Designing a minibinder against a DUF3800 domain-containing protein

The surface covered by the binder is a patch of helix and loop on a DUF3800 domain-containing protein from an Actinomycetota bacterium. It is rich in lysine and arginine, with tyrosine, leucine and isoleucine among them.

Target sequence: MPSHVYLDESIRTTYLIVMILIGDKNLARTRKSVRNFAKKNRKNLHMFHATPGFKNKVLNEVMGYDYEIVIIEDLNFRYRKYLSRQICLRSAFEYAAQMDVDRIVLDRSSSQEKDLITYKKSSRKFPSLPENLHHIASRQEPLLWLPDIFAWSYGAGGLWREKIDHKISHIIRV

Starting binder, 73 residues: MSEADLDLQEMIEILKDAEEDPELSEEDKEELRAVREFLKRVAKSLSPEEKERFIKVFEPRFYEWILRRFSGR

Predicted complex (target, then binder):
């Protein structure tokens, strides 16, 4: 079954890319579930602004969905600030190629042209990558809310990271 | 598009990203911009073979310069 990958970045002392890899059978169900959860609570699922109680409620919900979480982390972000995104994306695209995914979606950003160049170079190295890389605004694609949620939880550390640890299948440090 | 063209475009996009950094001085941004304009001229004016030779010499120095000058040490 083809898989989709949804990617988002997070920047703190390190640079992160969070990959959410979802099987074809689960796409519609998961999209519906996260959209309905946000609607039921009448809130955008913005972890930074949420109370701790709501943060836990969000994590309890999304941890029950069926997908793989992969973290790409650049521990040397402060030494290669303008390079970290493409370095992490190359690693993310390599992983996606290994998983033979059907579609890769990034949140819309100012670095879209740089991302496309990185993707062209990766596609030459890994011909199994899908023909196109997609940049979609997160308000238009609820599945992009998932990597944002997990990026926050991982970056926050402590009990927040511990809560998601068992769902992370891979941490790749570049 | 050739490998050299992709490499040139990549360096150009890195420079555009750095030029948007509010933490850099205007003098730094002017230096970055001058290099980006130079690379644009290289992309337009050199033959494919000339671009390959240029990239072989220039690209390692470009990344060294970016890392040393405009990132942490």
């Amino acid at each position: 079954m083809p898989s989709h990958v949804y990617l988002d970045e997070s920047i703190r002392t390190t640079y992160l890319i969070v990959m959410i890899l979802i099987g074809d059978k689960n796409l519609a169900r998961t999209r519906k579930s996260v959209r309905n959860f946000a609607k039921k609570n009448r809130k955008n699922l913005h972890m930074f602004h949420a109370t701790p109680g709501f943060k836990n409620k969000v994590l309890n919900e999304v941890m029950g969905y069926d997908y793989e979480i992969v973290i790409i982390e650049d521990l040397n972000f402060r030494y290669r600030k303008y390079l970290s995104r493409q370095i992490c994306l190359r690693s993310a695209f390599e992983y996606a190629a290994q998983m033979d995914v059907d579609r890769i979606v990034l949140d819309r950003s100012s670095s879209q042209e740089k991302d496309l160049i990185t993707y062209k170079k990766s596609s030459r190295k890994f011909p199994s990558l899908p023909e196109n890389l997609h940049h979609i605004a997160s308000r238009q694609e609820p599945l992009l809310w998932l990597p944002d949620i997990f990026a926050w939880s991982y970056g926050a550390g402590g009990l927040w990271r511990e809560k998601i640890d068992h769902k992370i299948s891979h941490i790749i440090r570049v | 598009m050739s490998e050299a063209d992709l490499d040139l475009q990549e360096m150009i996009e890195i420079l555009k990203d750095a030029e948007e950094d509010p933490e850099l001085s205007e003098e730094d941004k002017e230096e970055l911009r001058a290099v980006r304009e130079f690379l644009k001229r290289v992309a337009k004016s050199l033959s494919p073979e000339e671009k390959e030779r240029f990239i072989k010499v220039f690209e390692p120095r470009f990344y060294e310069w970016i890392l040393r000058r405009f990132s942490g040490r």

The binder's first helix lies along the target helix carrying E113, K114, I117, K120, K121 and R124. The loop after it and the binder's third helix meet the target stretch from R78 to L83. The structures and all effects on binding described here are computed, not measured. Each candidate is compared with the template, the best design so far, and mutations always refer to the binder.

1. The interaction between the target and the E3D, L67D, S71D candidate is predicted to suffer. D3 keeps the salt bridge to target R124 but loses the packing. D67 only grazes target R80 and L83, which leucine rested against, and D71 lets go of target Y79. Short, charged side chains probably cover these surfaces poorly, and new packing by binder I66 does not compensate.

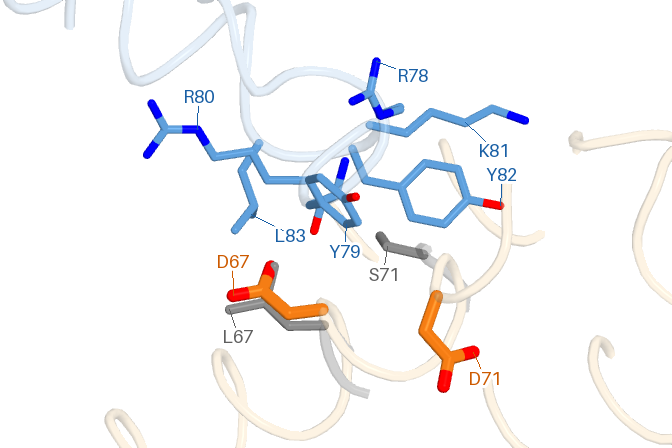
L67D and S71D beside target R78 to L83, with old side chains gray, new ones orange and target residues blue. Dashes in these pictures mark polar contacts in a single prediction; only those that persist from model to model count as bonds in the text.

2. Predicted consequence of E10Q: weakened binding. Binder E10 forms salt bridges with target R90 and K121, hydrogen bonds to Q86 and touches I117. The neutral amide instead hydrogen bonds to T118 and K121, while binder E13 and I14 each lose some packing. Glutamine apparently gives up the charge pairing without supplying enough in return.

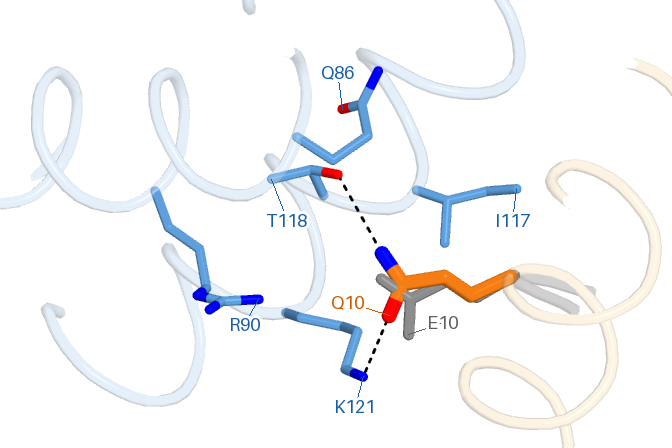
E10Q with target Q86, R90, I117, T118 and K121.

3. Our model estimates that L6V with E23Y greatly diminishes binding. The complex cannot be placed reliably, so the new contacts are unknown. In the template, L6 lies against target K120, K121 and R124, and E23 pairs with K81. Valine may be too short, or the lost charge may matter; the pair does not tell us which.

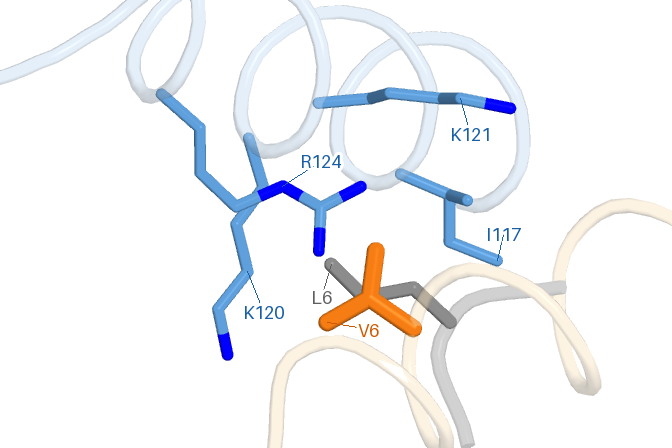
L6V with target I117, K120, K121 and R124.

4. The binder is altered by G72D. Its predicted grip on the target stays about as it was. The glycine's backbone hydrogen bond to target R78 gives way to glancing contact with R78 and Y79, which suggests that this bond contributes little. The mutation is not kept.

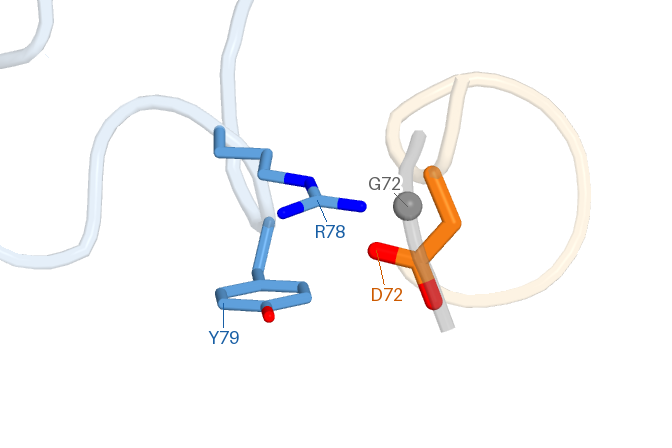
G72D with target R78 and Y79.

5. Here S2A, I14A and D21N together lower predicted binding sharply. No dependable arrangement emerges. S2 only brushes the target, but I14 sits against target L83 and Q86, and D21 pairs with K81 while hydrogen bonding to Y82 and resting on it. The smaller side chain at 14 and the missing charge at 21 are both plausible causes.

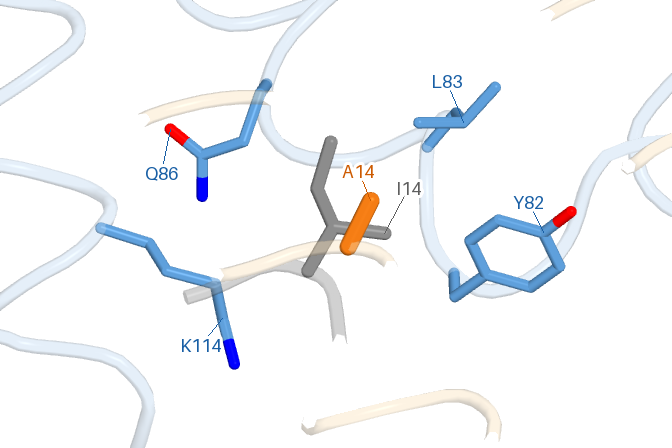
I14A with target Y82, L83, Q86 and K114.

6. With Q9E and S71L, the modelled interaction suffers. Position 9 still touches target I117, and position 71 still touches Y79. Elsewhere, binder E3 loses its salt bridge to R124, but the contacts at the mutated sites do not explain the decline.

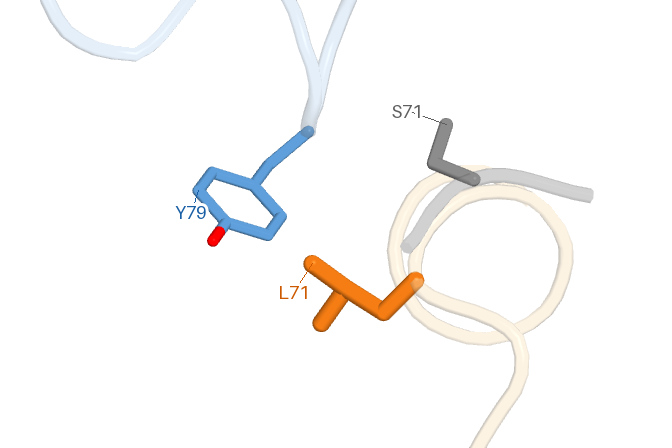
S71L beside target Y79, with the old binder laid onto the new pose.

7. Expected consequence of E3I, L24M and Y63E: greatly weakened binding. The position of the binder becomes uncertain. In the template, E3 pairs with target R124, L24 skims Y82, and Y63 in the third helix lies against L83. A carboxylate is a poor substitute for an aromatic ring beside leucine, so Y63E is a reasonable suspect, though it is not tested alone.

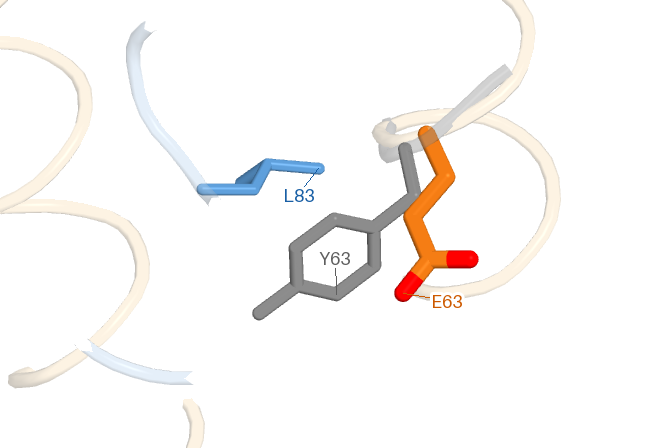
Y63E beside target L83, with the candidate laid onto the template's pose.

8. Our model estimates that D17I with L67Y diminishes binding. Isoleucine still touches target K114 but cannot form the aspartate's salt bridge. Y67 lies against target Y79 instead of R80 and L83, and binder I14 loses contact with Q86. Either the lost charge pair or the redirected packing could be responsible.

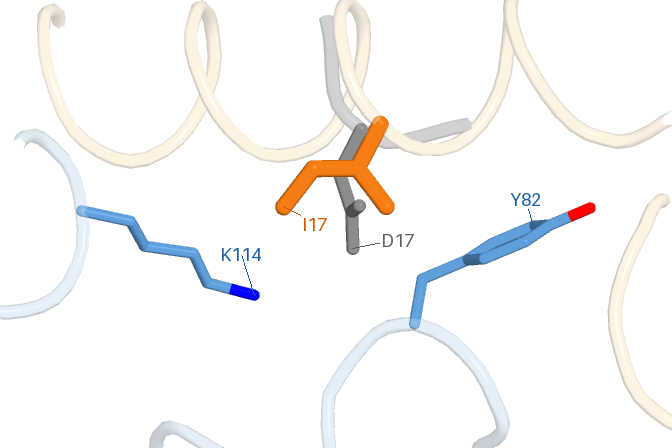
D17I with target Y82 and K114.

9. The binder is altered by L6H and E10F. Its predicted grip is thereby loosened. The model offers no trustworthy picture of this complex. Both mutations put rings on the face of the first helix that meets target I117 and K121, where they may fit badly, and phenylalanine cannot keep the polar contacts of E10.

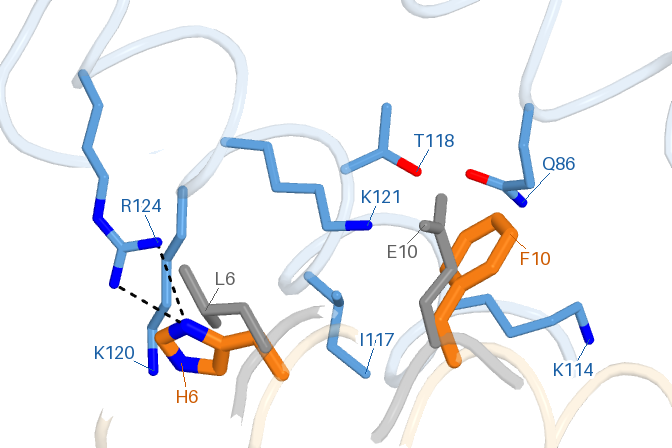
L6H and E10F with target Q86, K114, I117, T118, K120, K121 and R124.

10. Here M1E with L67Q raises predicted binding. E1 keeps the backbone hydrogen bond to target R124 and adds a salt bridge to K120, a sensible pairing on this basic surface. Q67 preserves the packing against R80 and L83 that aspartate and tyrosine did not, and binder I66 gains contact with L83. We cannot divide the credit, and both mutations enter the template.

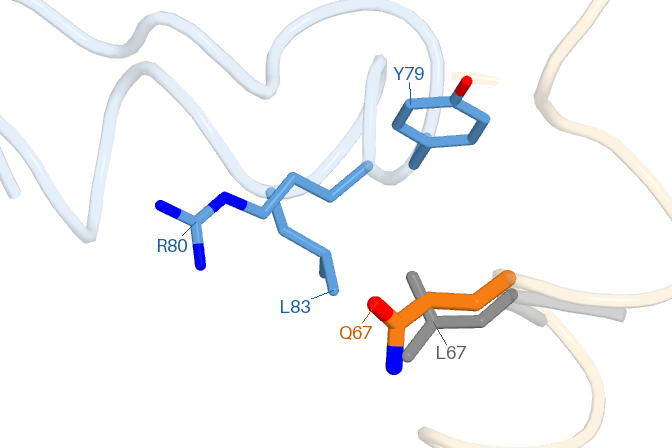
L67Q with target Y79, R80 and L83.

11. The interaction between the target and the E10L candidate is predicted to benefit. Leucine gives up the polar contacts with target Q86, R90 and K121 and settles against K114 and I117. Binder E3 now pairs with K121 and L6 reaches I117, although E13 and I14 lose some packing. Lysine's long carbon chain can join isoleucine in a nonpolar surface, which leucine probably exploits better than glutamine does. E10L joins the template.

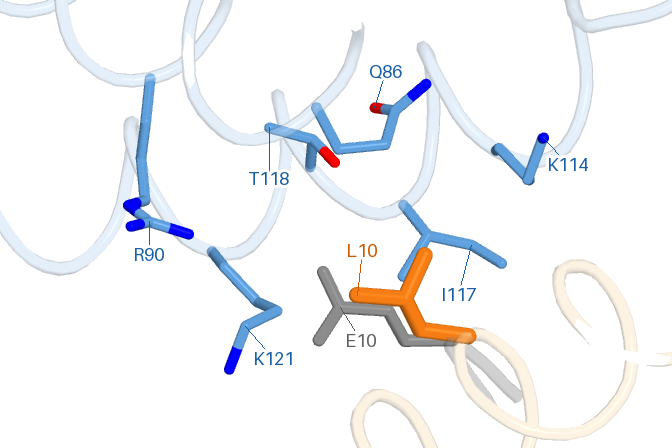
E10L with target Q86, R90, K114, I117, T118 and K121.

12. Predicted consequence of E13Q, K16V and A18G: greatly weakened binding. Q13 replaces a like-charge encounter with target E113 by a hydrogen bond, which looks favorable, and position 16 has no lasting target contact before or after. G18, however, nearly loses touch with target Y82, and binder I66 leaves that ring too. Poorer coverage of Y82 may be the cause, and glycine and valine may also destabilize the helix.

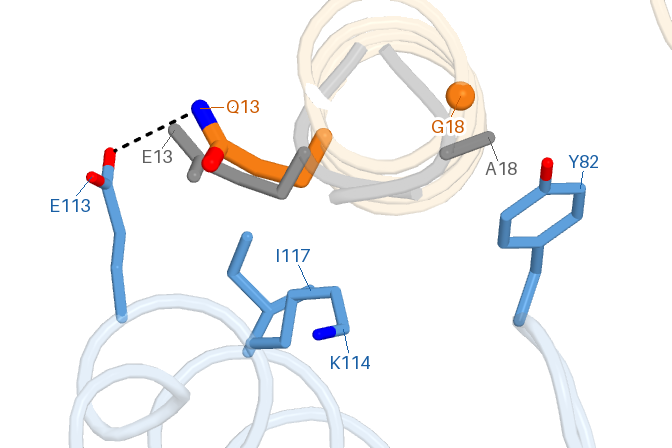
E13Q and A18G with target Y82, E113, K114 and I117.

13. Our model estimates that L10I, A18V and G72S together diminish binding. I10 retains target K114 and I117, V18 retains Y82, and position 72 remains marginal. The clearest change is at binder D21, which loses its hold on K81 and Y82, while D17 gains contact with Y82. The larger valine may be displacing the neighboring loop.

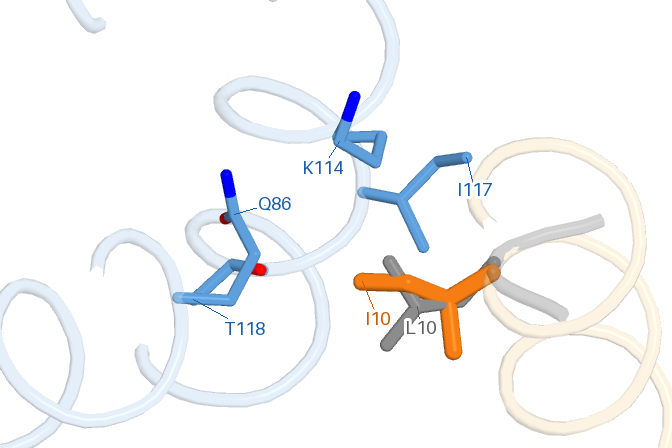
L10I with target Q86, K114, I117 and T118.

14. The binder is altered by L10V and I66V. Its predicted grip is thereby loosened severely. No convincing complex remains to inspect. Each mutation removes a carbon from a packing side chain, L10 against target K114 and I117 and I66 against Y82 and L83. Shortening both at once may leave too little nonpolar contact.

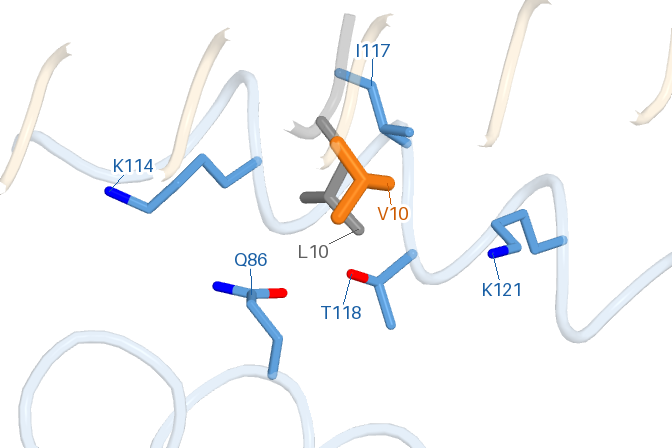
L10V with target Q86, K114, I117, T118 and K121.

15. Here I66L keeps predicted binding about steady. Leucine meets target Y82 and L83 just as isoleucine does, so this site seems to accept either branching pattern at the same size. The template retains I66.

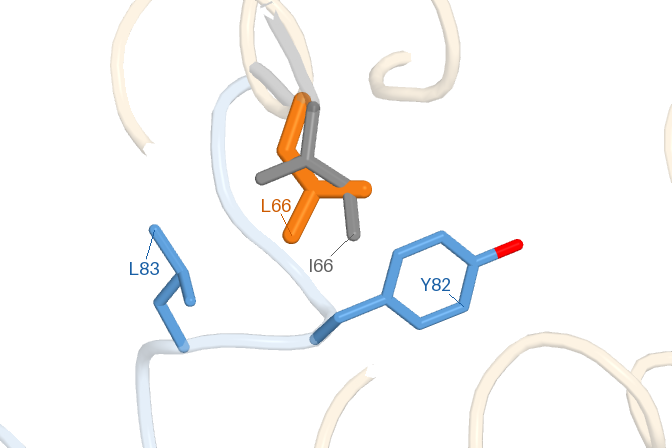
I66L with target Y82 and L83.

16. With E3I, E13L and L24M, the modelled interaction benefits. I3 trades salt bridges to target K121 and R124 for packing against R124. L13 stays against E113 and K114 without the like-charge repulsion, and M24 reaches Y82 more fully. Binder L10 loses I117 and I66 loses Y82, but the balance is favorable and all three mutations are kept. E3I and L24M also appear in candidate 7, which strengthens the suspicion against Y63E, although the templates differ.

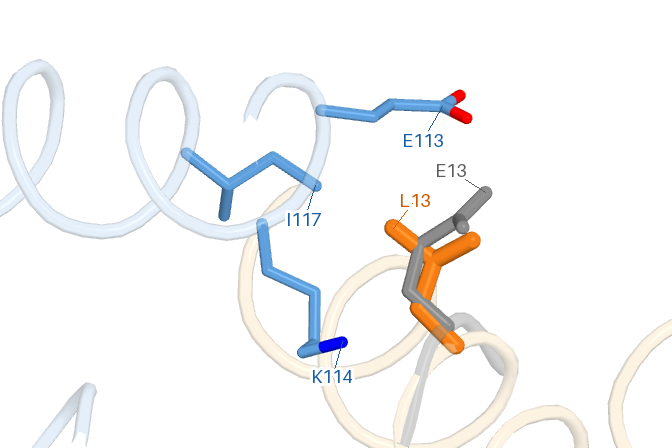
E13L with target E113, K114 and I117.

Candidate 16 is the best design overall and is predicted to bind far better than the start. It carries M1E, E3I, E10L, E13L, L24M and L67Q, and its interface is modelled with confidence.

Final binder: ESIADLDLQLMILILKDAEEDPEMSEEDKEELRAVREFLKRVAKSLSPEEKERFIKVFEPRFYEWIQRRFSGR

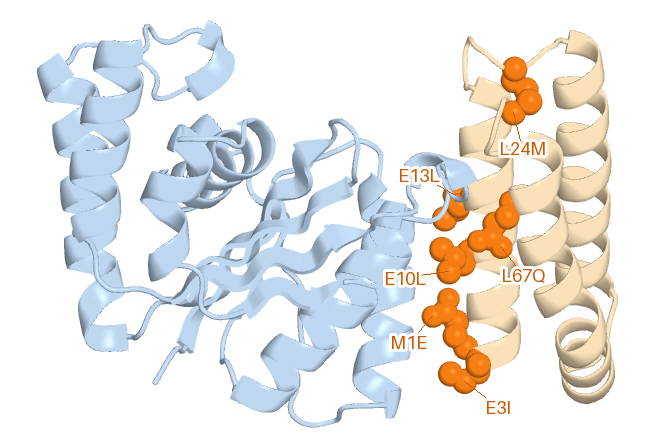
The final complex, with the target pale blue, the binder pale orange and side chains that differ from the start as orange spheres.

What does this target want from a binder? Along its basic helix, the predictions favor nonpolar side chains against the carbon portions of the charged residues: leucine at binder positions 6, 10 and 13, and isoleucine at 3. Leucine at 10 has the firmest support, being the only gain traced to a single mutation. Around this packing, the favored design places acids at 1, 7, 17 and 21, pairing with target K120, K121, K114 and K81 respectively.

At target Y82 and L83, the predictions favor close coverage by binder I14, A18, M24 and Y63, with Q67 reaching R80 and L83. Position 66 accepts isoleucine or leucine, and 72 tolerates aspartate.

The predictions disfavor glutamine at 10. With less certainty, since these mutations come in groups, they also disfavor shortening 6, 10, 14 or 66, rings at 6 and 10, acids at 63 and 67, replacing A18, and removing the charge at 17 or 21.